A glutamate on one of the target's helices stood out at this site, a negative charge beside a stretch of largely hydrophobic side chains. The target was nucleoside 2-deoxyribosyltransferase from Eubacteriales, and the binder was a nanobody of 115 residues.

The target sequence: MKVYYAHHTWKYGTPIELFETECIRKFFGSDDLTVINPKDAVSQDKNETEIMEDCYSTINDCDALVFSTFSGMIGHGVFNEIIYALNCGKKVYHLHGIGCYEIDSLELFMDEVVADFIFRDDNRLYAILNSPF

The starting nanobody: QVQLVESGGGLVQAGGSLRLSCAASGFDIGIYLIAWYRQAPGKEREWVAAILVRGGSTKYADSVKGRFTISRDNAKNTVYLQMNSLKPEDTAVYYCYVAILRSYWGQGTQVTVSA

The predicted pose of the binder on its target:
């Protein structure tokens, strides 16, 4: 079983990746589980449309997608990965705390407020509305 | 290079209609969420409508639901916003938006609705 681990690039190479990966392994509890980390599986030495297309190809080879949030929000890359996975009929799980919780749709708070954070030059985060949290 | 170019804005009387176009280049609109935002003078930019990836749903702000329709022509790589029953409060600069790994905005098109 292959699971795509979608997470914000701020987590890349940090101890939080190890922690979240262990939470995923614990949830699925399978001896043949492979957690696919896009940090390693997708070349970042490309333009951003090529990076996203490689992410999509990698998701196609996975059985499920698990995503984590940053301060209750997701970035552009994670958002695009979730939408793609749902559109392809993949099971999608929100990793919150230590547990994984299946979602069947992604609703964003788009009515009046989308939180804008300046983490680099241009960074927009989305609040998730249809998470159990 | 990723580029968005809006067109179709103008002056229209209340109750009238306009269709905005967002011509995209450098990416396939069918695999990303495309949104319309608007900004009235002295106000913050606000979300208006979104169309999800190919085969996905459309979403609307409550203030425009039932009056505005977002659609996509994948062959032309273009997104449309059909605006019906226009009101003076719809007056704004309308922006097309896509996020890939960064946010991309068009230059905007002015819509003015006279009473």
């Amino acid at each position: 079983m292959k699971v795509y681990y979608a997470h914000h690039t701020w987590k890349y190479g940090t101890p939080i990746e190890l922690f979240e990966t262990e939470c995923i392994r614990k949830f699925f509890g399978s001896d043949d589980l492979t957690v696919i980390n896009p940090k390693d599986a997708v070349s970042q030495d490309k333009n951003e449309t090529e990076i996203m297309e490689d992410c999509y190809s990698t998701i196609n080879d996975c059985d499920a997608l698990v995503f984590s949030t940053f301060s209750g929000m997701i970035g552009h890359g994670v958002f695009n990965e979730i939408i793609y996975a749902l559109n392809c009929g993949k099971k999608v799980y929100h990793l919150h705390g230590i547990g994984c919780y299946e979602i069947d749709s992604l609703e964003l708070f788009m009515d009046e407020v989308v939180a804008d954070f300046i983490f680099r030059d241009d960074n927009r985060l989305y609040a998730i509305l249809n998470s159990p949290f | 290079q990723v580029q968005l170019v809006e067109s179709g804005g103008g002056l229209v009387q209340a109750g009238g209609s306009l269709r905005l176009s967002c011509a995209a280049s450098g990416f396939d609109i069918g695999i990303y969420l495309i949104a319309w935002y608007r900004q009235a003078p002295g106000k913050e930019r606000e979300w208006v409508a979104a169309i999800l990836v190919r085969g996905g749903s459309t979403k609307y702000a409550d203030s425009v639901k039932g009056r505005f329709t977002i659609s996509r022509d994948n062959a032309k790589n273009t997104v449309y916003l059909q605006m019906n029953s226009l009101k003076p409060e719809d007056t704004a600069v309308y922006y097309c938006y896509v996020a890939i790994l960064r946010s991309y905005w068009g230059q905007g098109t002015q819509v003015t609705v006279s009473a």

Every structure here was modelled, and every effect on binding was a computer's judgment of a predicted interface, with nothing measured. Residues were numbered sequentially along each chain, without an antibody numbering scheme.

At the start, the nanobody's CDR3 loop gathered around that glutamate, Glu48, and reached the target's His76 and Asn80. CDR1 lay against the target's Met52, Tyr56, Phe79 and Asn80, while CDR2 met Ile83, Asn87 and Glu107. Each variant carried mutations in the nanobody and was compared with the incumbent, the best design up to that point.

## Variant 1: positions 33 and 102

Changing leucine 33 to aspartate and arginine 102 to lysine was strongly disfavored by the calculation. In CDR1, Leu33 had rested on the target's Phe79. In CDR3, Arg102 had held the target's Glu48 through a salt bridge and a backbone hydrogen bond. The variant could not be placed with confidence, leaving no new contacts to inspect. Lysine kept the positive charge, so an acid against an aromatic ring seemed the likelier problem, but the pair could not be separated.

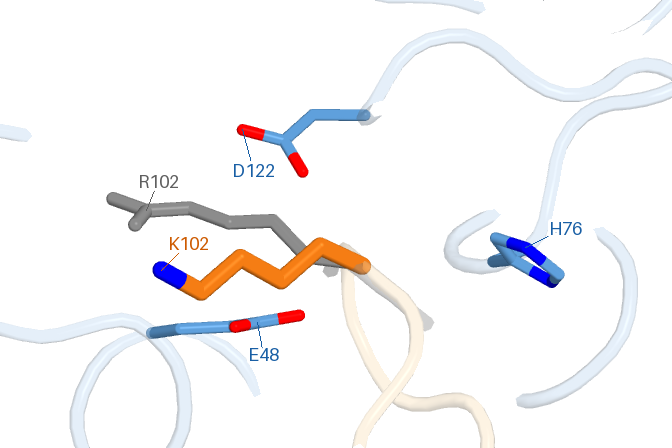
Arginine 102 to lysine is shown with the old side chain in gray, the new one in orange, and the target's Glu48, His76 and Asp122 in blue. These views use one predicted model apiece and draw its polar contacts as dashes; the text counts only contacts that most of the models share.

## Variant 2: positions 27 and 99

Phenylalanine 27 to proline, together with alanine 99 to leucine, was expected to hurt badly. Phe27, in CDR1, had only grazed the target's Thr49. Ala99, in CDR3, had sat against the target's His76, with its backbone hydrogen-bonded to Asn80. No reliable pose emerged. Leucine may have crowded a tight spot, or proline may have distorted CDR1.

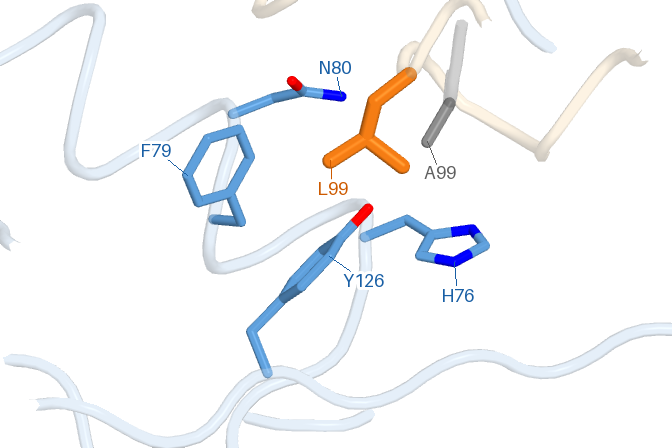
Alanine 99 to leucine is shown near the target's His76, Phe79 and Asn80, with the variant overlaid on the earlier design's pose.

## Variant 3: position 54

Arginine 54 to glycine was favored by the calculation and became the incumbent. This CDR2 arginine had bonded to the target's Asn87 through its backbone, whereas the glycine only brushed that residue. The contacts therefore did not explain the gain. Possibly the long, charged side chain had contributed little, and glycine let the loop turn more comfortably.

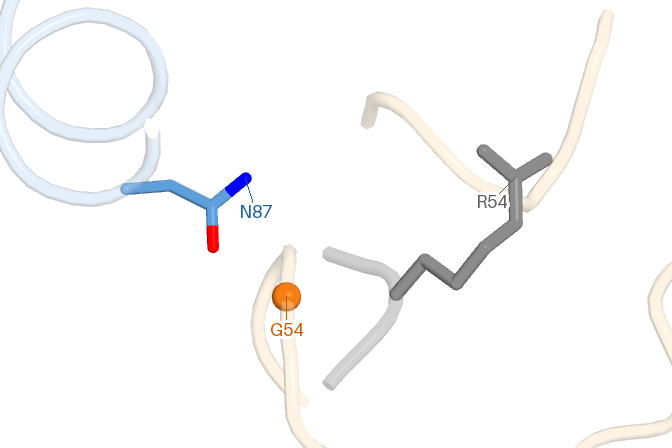
Arginine 54 to glycine is shown beside the target's Asn87.

## Variant 4: position 33

Leucine 33 to glutamine was predicted to be harmful. Like leucine, glutamine lay against the target's Phe79. Elsewhere, the nanobody's Tyr37 gained contact with the target's Met110, and its Ser103 gained a hydrogen bond to His76, yet these did not compensate. The likely lesson was that a polar amide suited this aromatic surface less well than a hydrocarbon did.

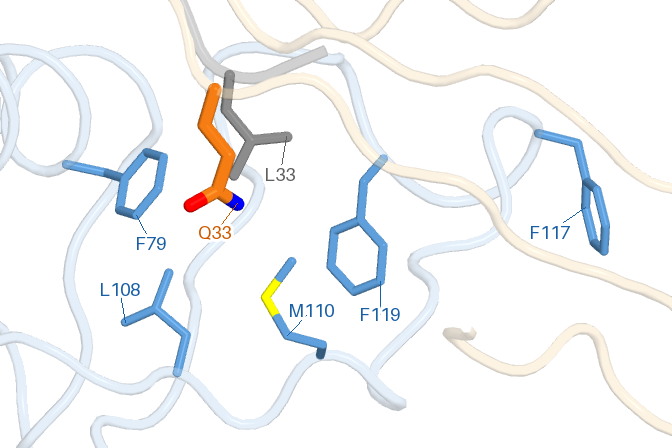
Leucine 33 to glutamine is shown among the target's Phe79, Leu108 and Met110.

## Variant 5: position 103

Serine 103 to glutamine was predicted to be harmless but no improvement, so the incumbent stayed. In the incumbent, this CDR3 serine made only glancing contact with the target's His76. The longer glutamine leaned against the histidine, but the added contact apparently mattered little.

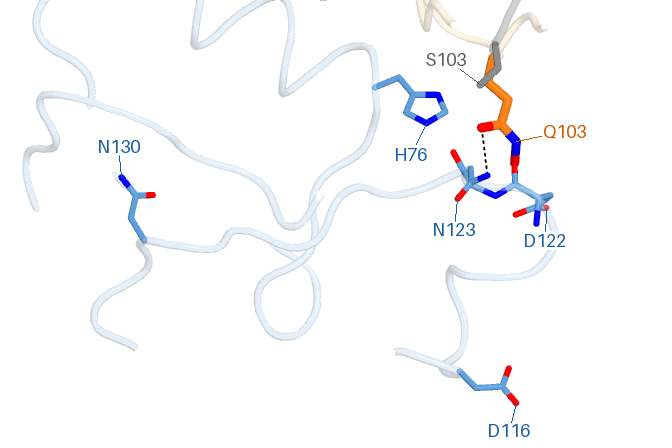
Serine 103 to glutamine is shown with the target's His76, Asp116 and Asp122.

## Variant 6: position 32

The calculation came down heavily against tyrosine 32 to methionine. This CDR1 tyrosine had pressed against the target's Met52 and Asn80, bridging two helical stretches. With methionine, the model found no convincing placement. Since the mutation stood alone, it suggested that a flexible, hydrophobic chain could not substitute for the broad, rigid phenolic ring.

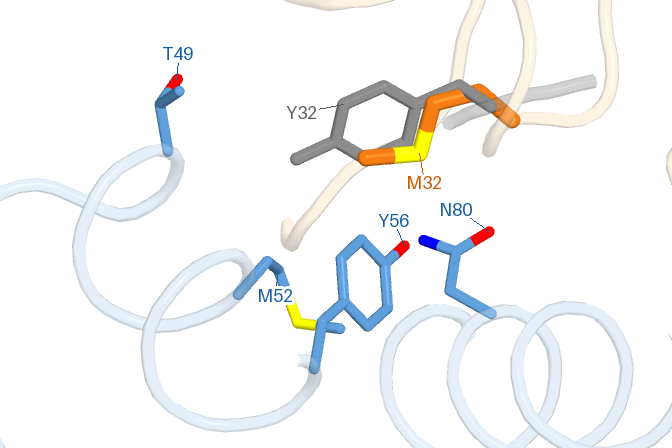
Tyrosine 32 to methionine is shown near the target's Met52, Tyr56 and Asn80.

## Variant 7: positions 99 and 101

Alanine 99 to tyrosine with leucine 101 to tryptophan was expected to hurt severely. Ala99 had fitted beside the target's His76 and Asn80. Leu101, also in CDR3, had nestled against the target's Glu48, Ile51 and Met52, with a backbone hydrogen bond to Glu48. The variant's pose was too uncertain to read. Two large rings probably overfilled the space, although either might have been enough.

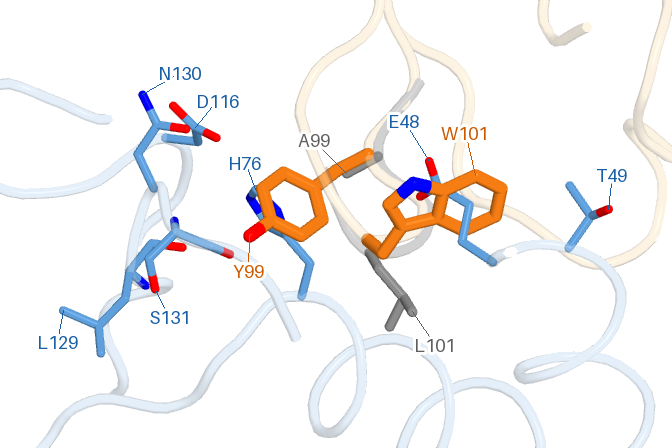
Leucine 101 to tryptophan and alanine 99 to tyrosine are overlaid on the earlier design's pose, near the target's Glu48, Thr49 and His76.

## Variant 8: positions 33 and 102

Leucine 33 to phenylalanine and arginine 102 to phenylalanine were together strongly disfavored by the calculation. Phe33 kept the target's Phe79, reached His76 and Met110, and made a backbone hydrogen bond to Asn80. Phe102 retained the backbone bond to the target's Glu48 and touched Asp122, but could not form the salt bridge.

The nanobody's Ile31 picked up the target's Glu53, while its Tyr32 lost Asn80 and its Val53 lost Asn87. The missing charge, a shift forced by the bulkier rings, or both could have outweighed the new contacts.

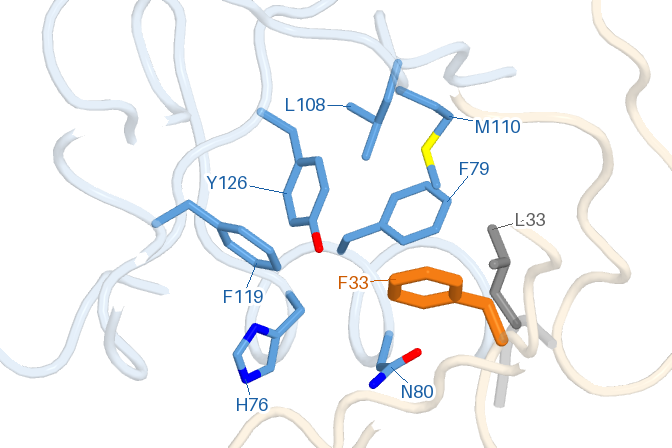
Leucine 33 to phenylalanine is shown among the target's His76, Phe79, Asn80 and Met110.

## Variant 9: position 101

On its own, leucine 101 to alanine was predicted to be very harmful. Leucine had filled the space by the target's Glu48, Ile51 and Met52, and with only a methyl group there, no dependable pose remained. Alanine could in principle have made the same backbone bond, which pointed to the leucine side chain as a hydrophobic anchor.

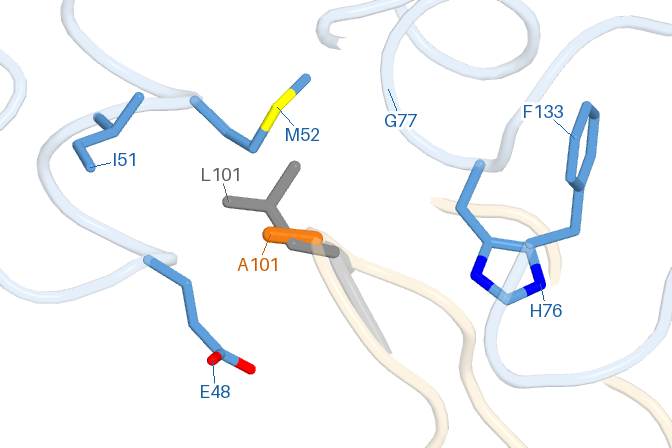
Leucine 101 to alanine is shown with the target's Glu48, Ile51 and Met52.

## Variant 10: positions 33 and 101

Combining leucine 33 to glutamine with leucine 101 to isoleucine was expected to hurt. Gln33 again lay on the target's Phe79. Ile101 preserved leucine's contacts with the target's Glu48, Ile51 and Met52, and its backbone bonded to both Glu48 and His76. The nanobody's Arg102 also settled against Glu48. Glutamine alone had brought a broadly similar setback, so isoleucine may have been tolerated, though it offered no rescue.

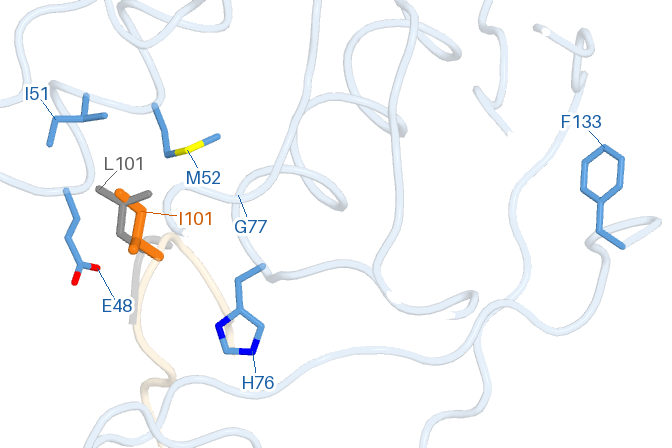
Leucine 101 to isoleucine is shown with the target's Glu48, Ile51, Met52 and His76.

## Variant 11: positions 54 and 101

The calculation strongly disfavored glycine 54 to lysine paired with leucine 101 to tryptophan. Gly54 had just skimmed the target's Asn87, while Leu101 had fitted against Glu48, Ile51 and Met52. The model could not settle on a trustworthy complex. Both variants with Trp101 had now ended this way, which suggested that it was too large, but each had carried another mutation.

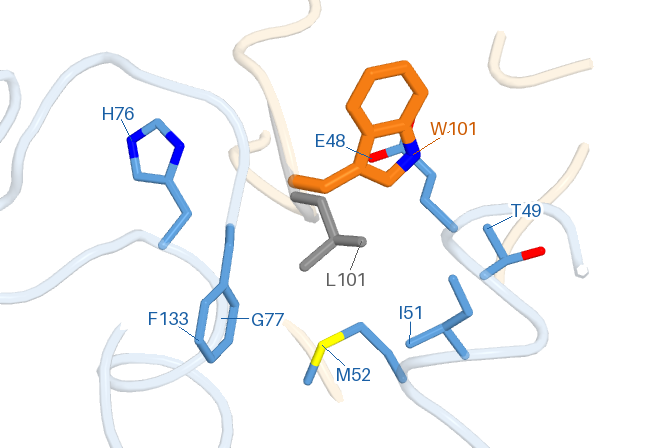
Leucine 101 to tryptophan is overlaid on the earlier design's pose, beside the target's Glu48, Ile51 and Met52.

## Variant 12: position 103

Serine 103 to aspartate was expected neither to help nor to hurt, and it was not kept. Aspartate turned a faint contact with the target's His76 into a hydrogen bond. The nanobody's Ile31 also reached the target's Glu53, and its Tyr37 reached Met110. Serine, glutamine and aspartate thus fared alike, perhaps because any bond made here merely replaced one with water.

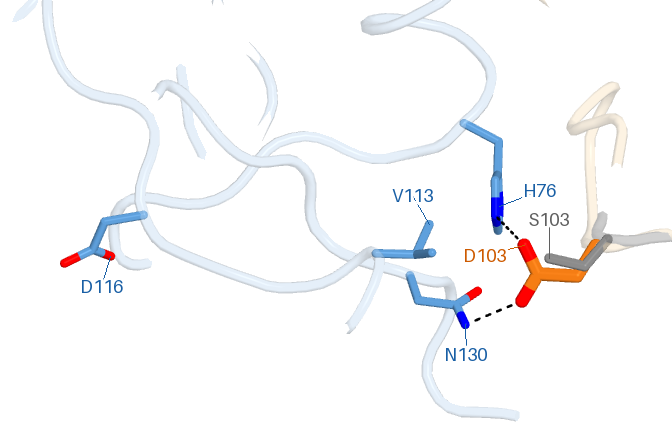
Serine 103 to aspartate is shown near the target's His76, Val113 and Asp116.

## Variant 13: positions 54 and 101

Glycine 54 to alanine with leucine 101 to aspartate was predicted to be highly harmful. The light touch of Gly54 on the target's Asn87 and the close fit of Leu101 gave way to an unresolved pose. Aspartate would have brought a negative charge next to the target's Glu48 and the hydrophobic Ile51 and Met52. That was a plausible cause, although the alanine's share remained unknown.

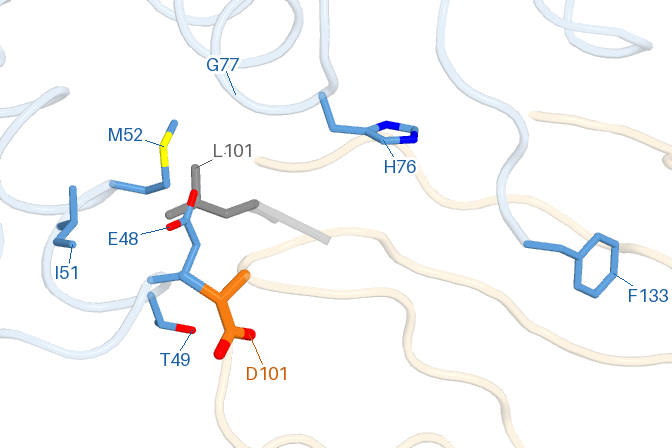
Leucine 101 to aspartate is shown with the target's Glu48, Ile51 and Met52.

## Variant 14: position 104

Tyrosine 104 to methionine was expected to hurt greatly. At the end of CDR3, this tyrosine had both lain against the target's Glu48 and hydrogen-bonded to it. The methionine variant yielded no credible placement. It lacked both ring and hydroxyl, so the loss could have reflected shape, hydrogen bonding or both.

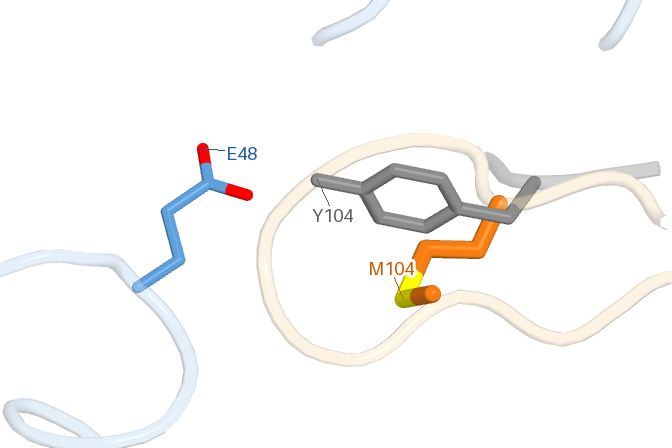
Tyrosine 104 to methionine is shown beside the target's Glu48.

## Variant 15: positions 33 and 99

Leucine 33 to valine with alanine 99 to serine was predicted to be helpful, and this variant replaced the incumbent. Val33 kept the contact with the target's Phe79 and added Ile83. Ser99 retained the backbone bond to the target's Asn80 and now hydrogen-bonded to His76, where alanine had simply touched it. The nanobody's Arg102 lost its backbone bond to Glu48.

A compact hydrocarbon on a hydrophobic patch and a small hydroxyl beside a histidine both made chemical sense, but neither mutation was tested alone.

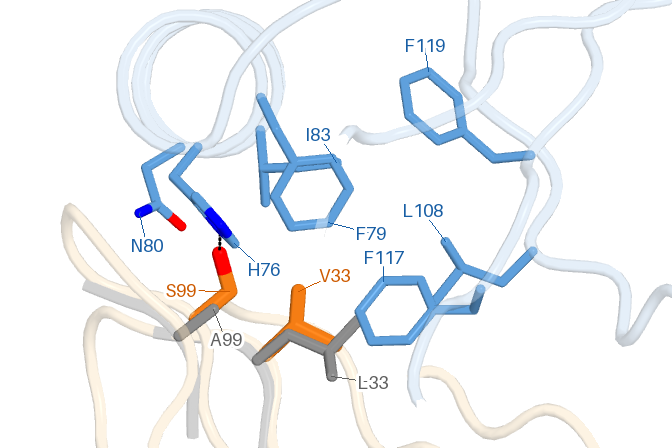
Leucine 33 to valine and alanine 99 to serine are shown with the target's His76, Phe79, Asn80 and Ile83.

## The design and its target

The best design overall carried arginine 54 to glycine, leucine 33 to valine and alanine 99 to serine. The calculation favored it by a wide margin over the start, with moderate confidence in the modelled interface.

Its sequence: QVQLVESGGGLVQAGGSLRLSCAASGFDIGIYVIAWYRQAPGKEREWVAAILVGGGSTKYADSVKGRFTISRDNAKNTVYLQMNSLKPEDTAVYYCYVSILRSYWGQGTQVTVSA

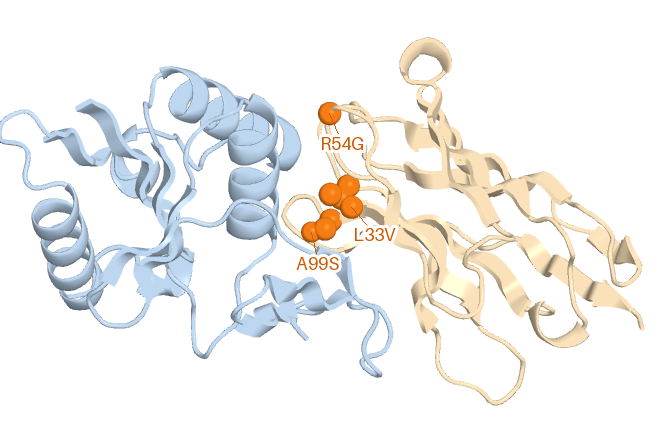
The whole final complex is shown with the target in pale blue, the nanobody in pale orange, and the side chains that differ from the start as orange spheres.

The predictions favored keeping the nanobody's Leu101 against the target's Glu48, Ile51 and Met52, its Tyr104 on Glu48, and its Tyr32 across Met52 and Asn80. These had the clearest support, since a single mutation at each undid the modelled pose. Other contacts in the final model went untested, including the nanobody's Ile31 with Tyr56, Trp47 with Met110, Ile100 with Glu48, Thr49 and Asn80, and Lys59 in a salt bridge with Glu107.

Where the design changed, the predictions favored small residues: a compact hydrophobe at nanobody position 33 for the target's Phe79 and Ile83, paired with serine at 99 for His76. Glycine was preferred to arginine at 54, and in the final model its backbone bonded to the target's Asn87. Position 103 accepted each polar residue tried, without predicted benefit.

The calculation argued against glutamine at 33, alanine at 101 and methionine in place of either of those tyrosines. Less certainly, because the evidence came from paired mutations, it also argued against acids at 33 or 101 and added bulk at 33, 99 or 101. Across these variants, the predictions favored side chains of fitting size and polarity, and extra contacts alone did not make a design better.